Target, a spermine/spermidine acetyltransferase from Bacillota: MVELKKITWENFNECLSLDVTENQQNFIDSNVYALAQAYVAATNDKFPPIAYAVYNDQTVVGIVILVHKYAKDNKFYHENCYEVVSFMIGRQYQGKGYGKEAFARVIDLIKTFPEGKAKAICLSYDPKNDTARRLYASYGFTETGMINDIGEVVAKLPINK

Starting binder, a 63-residue minibinder: MAYYKQLLSRFSDSPLAVAAIREAYDEYIAANGGEDNLSDEEEDELKQILKKVARRYFWENQQ

Predicted complex (target, then binder):
Amino acid sequence: MVELKKITWENFNECLSLDVTENQQNFIDSNVYALAQAYVAATNDKFPPIAYAVYNDQTVVGIVILVHKYAKDNKFYHENCYEVVSFMIGRQYQGKGYGKEAFARVIDLIKTFPEGKAKAICLSYDPKNDTARRLYASYGFTETGMINDIGEVVAKLPINK
Amino acid sequence: MAYYKQLLSRFSDSPLAVAAIREAYDEYIAANGGEDNLSDEEEDELKQILKKVARRYFWENQQ
């Protein structure tokens, strides 16, 4: 059973140890860097991140990092949203459906509005990352037509209907 | 390279980001015989390098 759990002293080394494939490293920073950056954001920015370990049963298989943004603080949208800023499944756990199950749990979590109400889930991916494009389209994300500051395609999933 | 110029423009309010992006560009160009000699594969590799560097400042730049 796939679930999202808090990152704790007991599991953070497992979280840090997960890697993606060499090809995916072109699109995704290491978990060490992603979590360190989340710490900096939490202590310096207006919209602190929320980080979770992705479990399958008793095993950490991935991480996800979310940020709640209000419309006034969002360069790319005119509505409140949760942005998925990092989402990865470790290379040894890929191809088992865990990414699909994990993202369903992310949607469930966001619908509880843990950091405030929002009307959409937002994310971006490299235009050459066809795996990501197909995955998010399968959840109902649509590309907005916008390109963000690092040249990634912006996609959105409404959550209030 | 158009992507490099776009990044410098988009991150212009972050001197640390601009410096990091410029350093990565200069290092790659020096190692690969100059900007005029890059193959399509090398330009794509450079784009991914610059994007990874810029992503580290992207969180800050969204404000």
């Amino acid at each position: 059973m796939v679930e999202l759990k808090k990152i704790t002293w007991e599991n953070f080394n497992e979280c840090l140890s997960l890697d993606v494939t060499e090809n995916q490293q072109n699109f995704i920073d290491s978990n060490v860097y992603a979590l360190a950056q989340a710490y900096v954001a939490a202590t310096n920015d207006k919209f602190p991140p929320i980080a979770y370990a992705v479990y399958n049963d008793q095993t950490v298989v991935g991480i996800v990092i979310l940020v709640h943004k209000y419309a006034k603080d969002n360069k790319f949208y005119h509505e409140n949203c949760y942005e998925v800023v990092s989402f990865m499944i470790g290379r040894q756990y890929q191809g088992k459906g865990y990414g699909k199950e994990a993202f369903a749990r992310v949607i469930d979590l966001i619908k509880t509005f843990p950091e405030g109400k929002a009307k959409a889930i937002c994310l971006s991916y490299d235009p050459k990352n066809d795996t990501a494009r197909r995955l998010y389209a399968s959840y109902g994300f649509t590309e907005t037509g916008m390109i963000n500051d690092i040249g990634e395609v912006v996609a959105k999933l409404p959550i209030n209907k | 390279m158009a992507y490099y110029k776009q990044l410098l423009s988009r991150f212009s309010d972050s001197p640390l980001a601009v410096a990091a992006i410029r350093e990565a560009y200069d290092e790659y160009i020096a190692a690969n015989g100059g900007e005029d000699n890059l193959s399509d594969e090398e330009e794509d590799e450079l784009k991914q390098i610059l994007k990874k560097v810029a992503r580290r400042y992207f969180w800050e730049n969204q404000q």

All structures and changes in binding described here were predicted by computation, and none was measured.

## Trial 1

With L7Y/Q48N/K51Y, the binder's predicted hold on the target loosened sharply, and the starting design was kept. Binder L7 and Q48 had only grazed the target, but K51 had formed salt bridges with target D126 and E152 and rested against I150. Tyrosine cannot supply that positive charge, a plausible cause of the decline. The variant could not be placed reliably on the target, however, so its contacts were unknown.

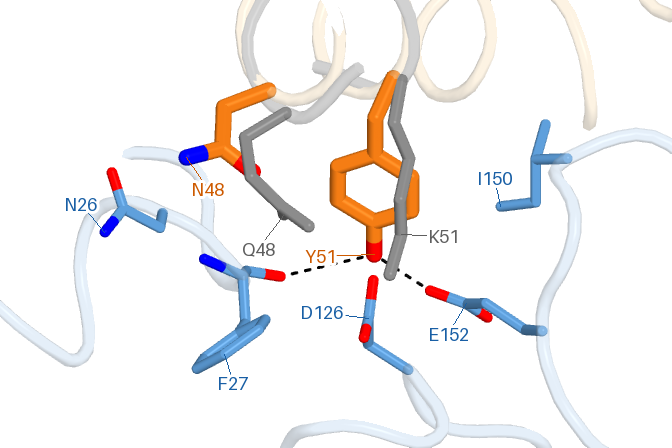
Binder K51Y and Q48N near target N26, F27, D126, I150 and E152, with old side chains in gray, new ones in orange and target residues in blue. The close-ups each come from a single predicted structure, whose polar contacts are dashed; the text counts only contacts that most of the models share.

## Trial 2

R10N/F58Y was expected to improve binding, and the variant became the best design so far. In helix 1, binder R10 had hydrogen-bonded to the backbone of target N148 and D149; the shorter asparagine kept the bond to D149. In helix 3, Y58 lay against target N148, D149 and I150, as phenylalanine had. Elsewhere, binder R55 lost its hydrogen bond to the target F27 backbone, and binder Q63 left target F47. These contacts did not explain the gain.

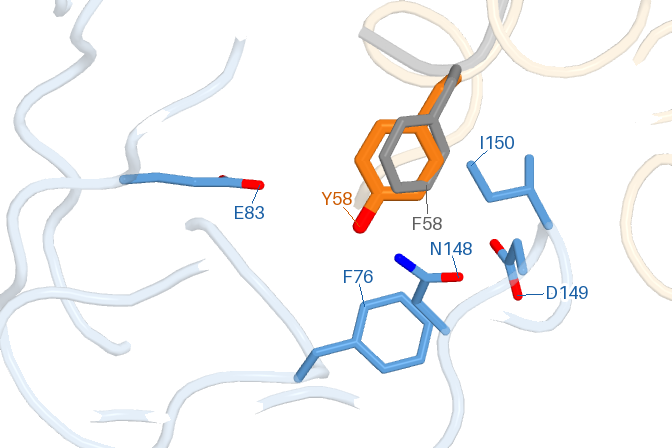
Binder F58Y with target F76, E83, N148, D149 and I150.

## Trial 3

Engineered into the best design so far, N10R/I29V/R56Q/Q63R loosened predicted binding and was dropped. Binder Q56 kept its contacts with target Y33 and Q37 but lost arginine's salt bridge to D29. The restored R10 bonded to the backbone of target N148 instead of D149, and binder Q48 lost a hydrogen bond to target D126. A new salt bridge from R63, at the binder's tail, to target D45 apparently did not compensate. Binder position 29 stayed off the interface.

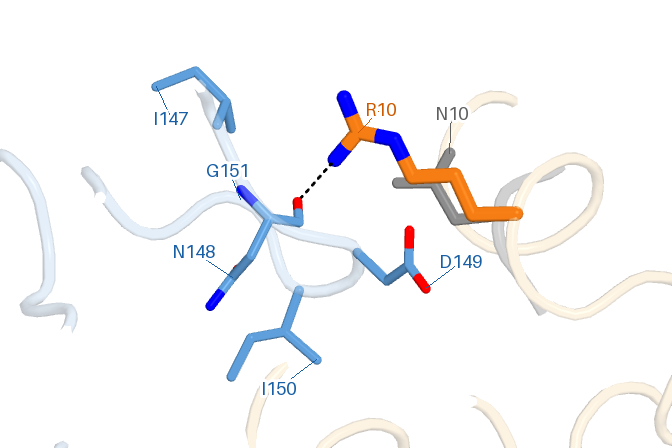
Binder N10R beside target I147, N148, D149, I150 and G151.

## Trial 4

When Y3M/L7W/N10H/W59L was introduced, predicted binding declined steeply, and the substitutions were discarded. Binder W59 had nestled among target A41, P49, V67 and V85, a nonpolar patch that the smaller leucine would probably fill less well. Binder Y3 had hydrogen-bonded to the target I150 backbone, which methionine's side chain could not replicate. With no trustworthy model of the complex, these losses could not be separated from the changes at binder positions 7 and 10.

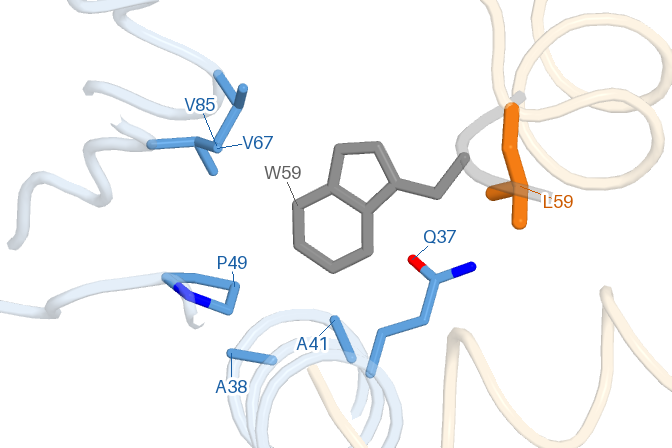
Binder W59L, with the variant laid onto the earlier design's pose, among target Q37, A38, A41, P49, V67 and V85.

## Trial 5

Under Y3F/F11A/Y58K/N61R, predicted binding was much worse, and the variant was set aside. All four original binder residues had met the target's N148–I150 loop. The substitutions removed the hydroxyl of Y3 and the rings of F11 and Y58, and replaced the amide that bonded to target D149. Stripping so much aromatic surface from around one loop may have undone the fit, but the variant's placement was too uncertain to tell.

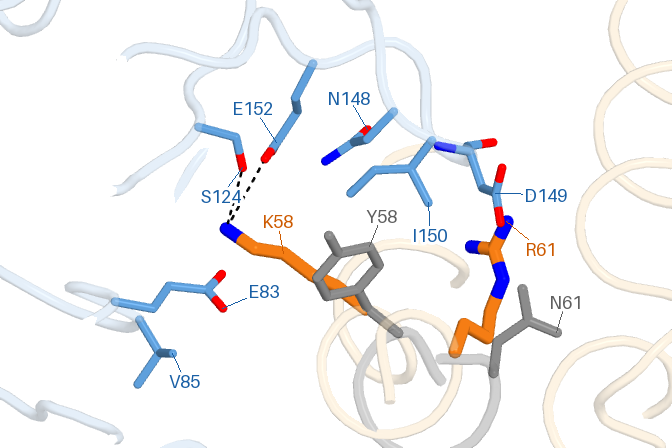
Binder Y58K and N61R with target E83, V85, S124, N148, D149, I150 and E152.

## Trial 6

With K47R/I49K/N61K, the predicted hold on the target tightened, and all three helix 3 substitutions were carried forward. Binder K47 had made no lasting contact, whereas arginine formed a salt bridge with target D126, despite lying near the positive K128. Binder K61 replaced asparagine's hydrogen bond to target D149 with a salt bridge and lay against that residue. Position 49 stayed clear of the target. The new charge pairs probably accounted for the gain, though neither was tested alone.

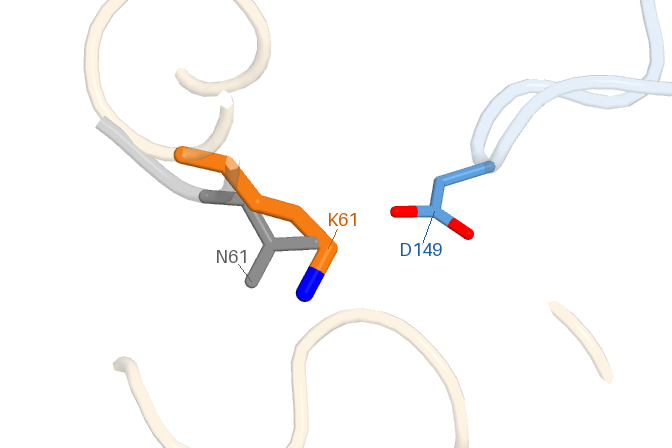
Binder N61K next to target D149.

## Trial 7

K51E/Q62L was expected to weaken binding severely and was not kept. Where binder K51 had paired with target D126 and E152, glutamate placed a negative charge beside both and no longer leaned on I150. Binder Q48 also lost its hydrogen bond to D126. Binder L62 gained a backbone hydrogen bond to target K69, which glutamine had only brushed. Charge repulsion seemed the likeliest cause, and, as in trial 1, removing K51 coincided with a large decline.

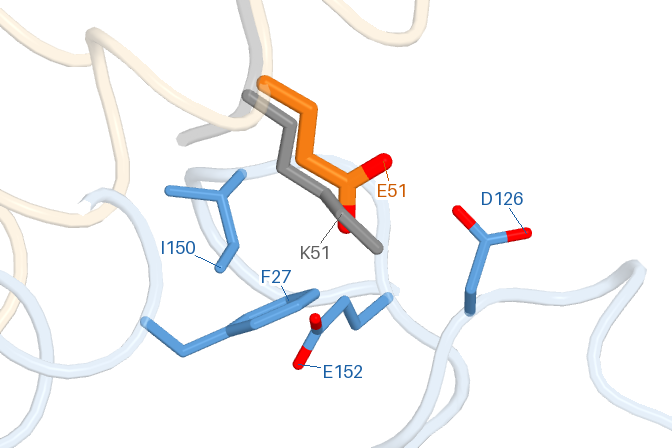
Binder K51E with target F27, D126, I150 and E152.

## Trial 8

Built into the best design so far, Q6M/S12K/D44E/Q48L tightened predicted binding, and the variant took its place. Binder L48 gave up glutamine's hydrogen bond to target D126 but lay against N26 as well as F27, whose ring suits a nonpolar neighbor. Binder M6 made new, faint contact with target D149–G151, while K12 stayed away from the target. Binder E44 still touched target K128 without aspartate's salt bridge, and binder K61 now sat near the like-charged target K75. Added nonpolar contact may have outweighed these costs.

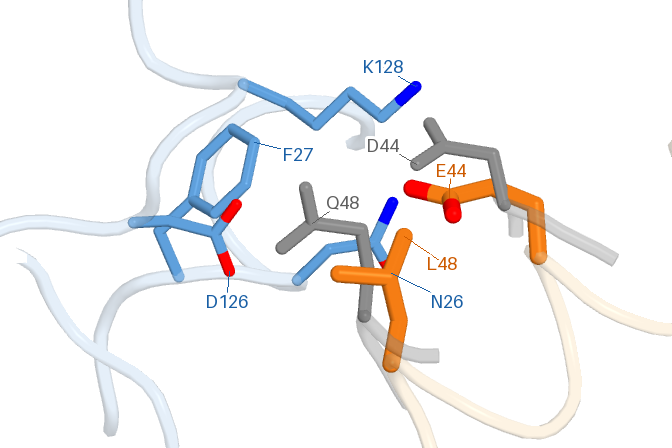
Binder Q48L and D44E with target N26, F27, D126 and K128.

## Trial 9

When A2P/L16Q/E23Q was introduced, predicted binding held about steady, and the best design so far was retained. Binder position 2, at the start of helix 1, and positions 16 and 23, in helix 2, made no sustained contact with the target before or after. That probably explained why such different side chains were tolerated.

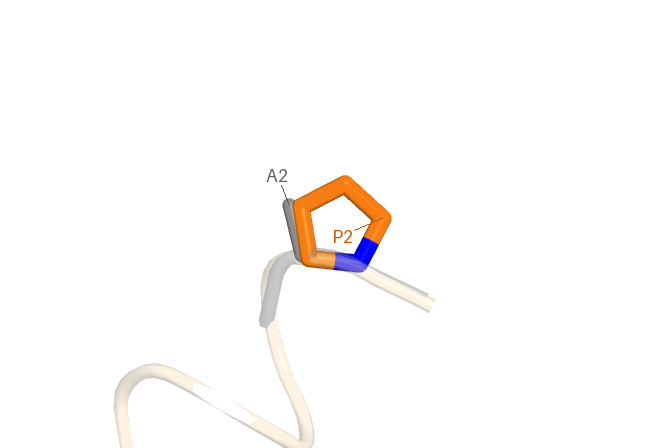
Binder A2P, with no target residue close enough to draw.

## Trial 10

Under M6N/R55H/K61Y/Q63L, predicted binding was worse, so none was adopted. Binder H55 still rested on target I150, but histidine, shorter and mostly uncharged, lost arginine's salt bridge to E152. Binder Y61 only skimmed target D149, where lysine had formed a salt bridge. Binder N6 lost methionine's light contact, while L63 settled against target F47. The lost charge pairs probably mattered more than that nonpolar gain or the relief of repulsion from target K75.

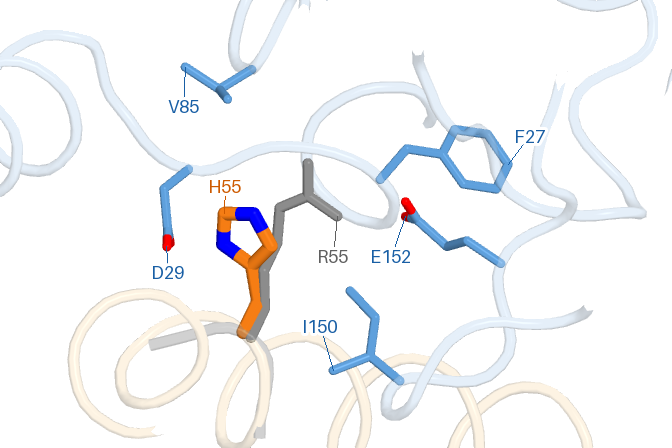
Binder R55H with target F27, D29, V85, I150 and E152.

## Trial 11

With F11Y/L48F/Y58F/W59M, the modelled hold on the target loosened greatly, and the variant was dropped. Binder W59 had been seated against target Q37, A41, P49 and V85; methionine made only glancing contacts there and lost P49. Binder Y58 had by now acquired a hydrogen bond to target N148, which phenylalanine could not make, and both F58 and Y11 lost contact with target D149. Binder F48 added contact with target D126, while binder K52 lost a hydrogen bond to the target Q25 backbone. Together with trial 4, this suggested a need for tryptophan's broad ring, although W59 was never changed alone.

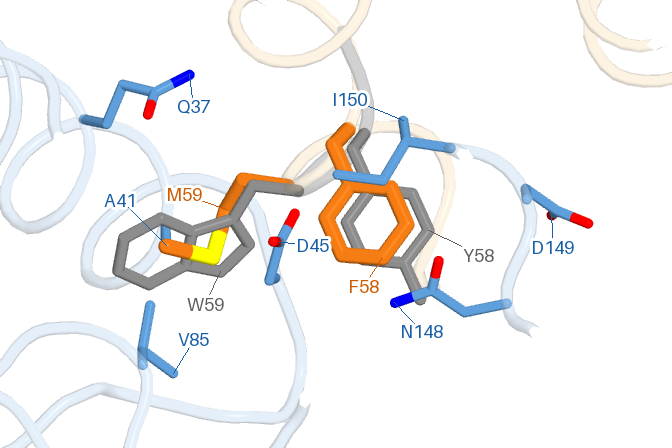
Binder W59M and Y58F with target Q37, A41, D45, V85, N148, D149 and I150.

## Trial 12

R47Y/L48Y/K61N/Q62D was expected to weaken binding and was not carried forward. Binder Y47 and N61 offered hydrogen bonds to target D126 and D149 in place of salt bridges, with Y47 also leaning on K128. Binder Y48 touched target N26 and F27, as leucine had. Binder D62 paired with target K69 but came close to the acidic E83. Elsewhere, binder R55 switched from target E152 to D29, binder K51 left target I150, and binder K52 lost its bond to target Q25. Weaker pairing with the acids around D126 and D149 was a plausible explanation.

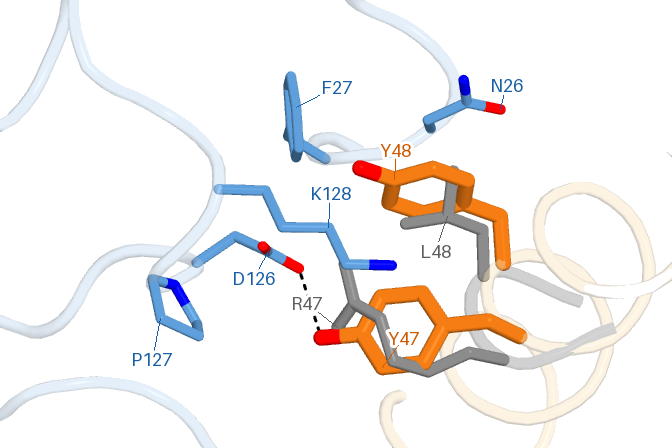
Binder L48Y and R47Y with target N26, F27, D126, P127 and K128.

## Trial 13

Engineered into the best design so far, S9E/I29T roughly preserved predicted binding and was not adopted. Neither binder position, in helices 1 and 2 respectively, engaged the target with either side chain, so the added charge and hydroxyl presumably had little to act on.

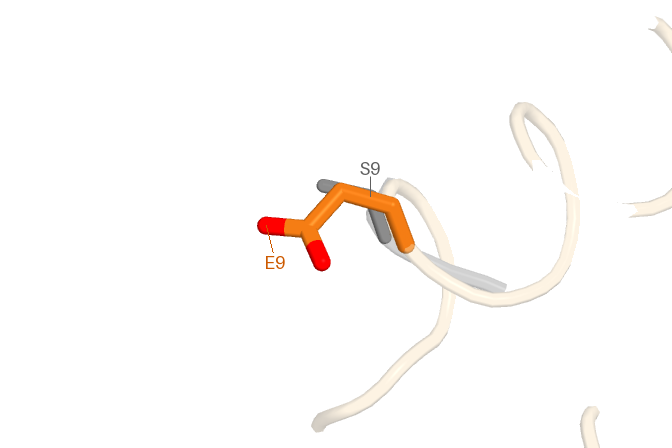
Binder S9E, with no target residue near enough to show.

## Trial 14

When M1N/N32H/E43A was introduced, predicted binding stayed about level, and the best design so far stood. These binder positions, at the N-terminus and in helices 2 and 3, had no persistent target partner before or after. Although E43 belonged to the main binding helix, its charge appeared dispensable.

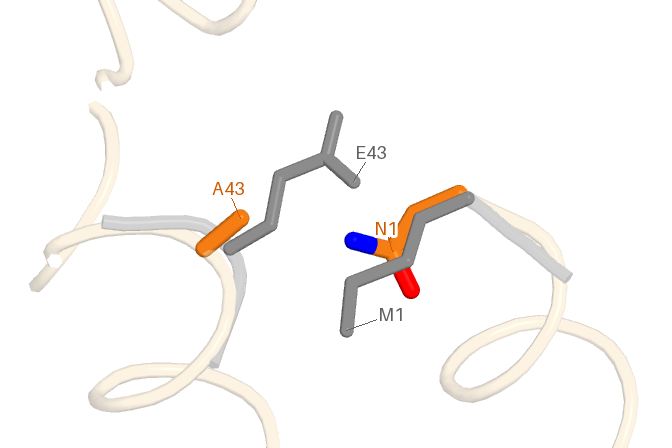
Binder M1N and E43A, with no target residue within drawing distance.

## Trial 15

Under S9E/Y28F, predicted binding was essentially unaffected, and the pair was left out. Both binder positions remained off the interface. Elsewhere, binder M6 settled more fully against target I150, and binder K52 lost its hydrogen bond to the target Q25 backbone. These shifts were apparently minor or offset each other.

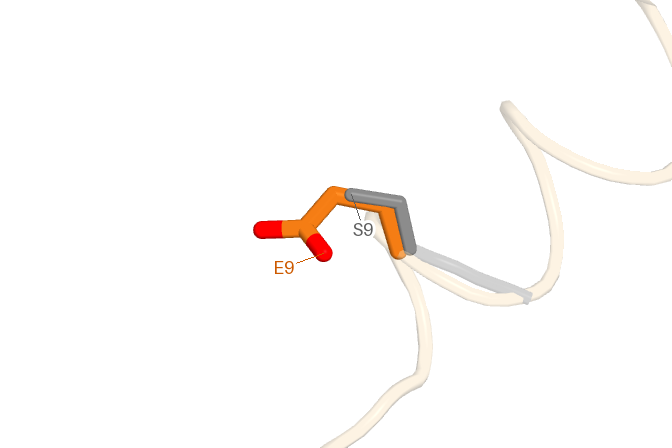
Binder S9E, shown without target residues because none lies close enough.

## Trial 16

With N32H/N37A, the predicted hold on the target was about unchanged, and neither substitution was kept. Binder position 32 in helix 2 and position 37 in the following loop made no regular contact with the target. Binder K52 again lost its bond to target Q25, suggesting that this bond contributed little.

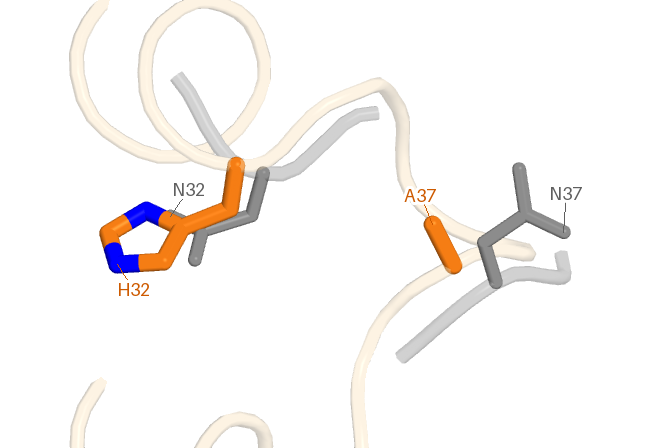
Binder N32H and N37A, with no target residue near enough to draw.

## The final design

The best design overall came from trial 8 and carried Q6M/R10N/S12K/D44E/K47R/Q48L/I49K/F58Y/N61K. It was predicted to bind far better than the starting design, with a confidently modelled interface.

Final sequence: MAYYKMLLSNFKDSPLAVAAIREAYDEYIAANGGEDNLSDEEEEELRLKLKKVARRYYWEKQQ

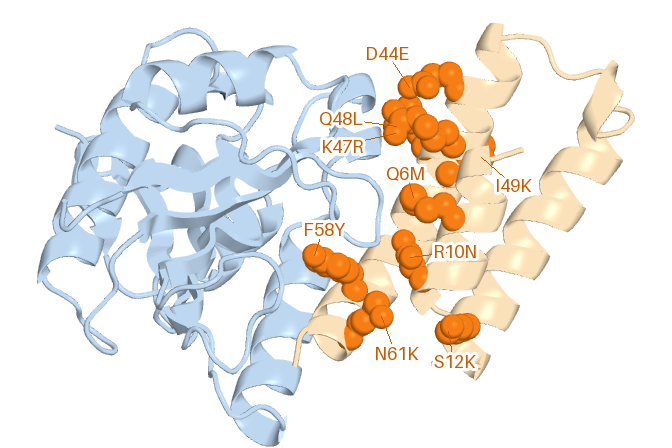
The whole final complex, with the target in pale blue, the binder in pale orange and side chains that differ from the start as orange spheres.

## What this target wants

The predictions favored positive side chains from binder helix 3 facing the target's acids: R47 at D126, K51 between D126 and E152, R55 at E152, R56 at D29 and K61 at D149. They also favored a large aromatic residue, W59, on the target patch formed by Q37, A41, P49 and V85. Around the target's N148–I150 loop, they favored the rings of binder Y3, F11 and Y58, with hydrogen bonds from the two tyrosines and N10. Binder L48 appeared to suit target N26 and F27, where larger rings brought no evident benefit. Because substitutions always came in groups, each of these preferences is an inference.

The predictions argued against an acid at binder position 51, neutral replacements for the basic residues above, a smaller side chain at 59, and loss of aromatic contact around target I150. New salt bridges from binder positions 62 and 63 did not make up for losses elsewhere. Substitutions confined to positions away from the target, including much of helix 2, left predicted binding about the same.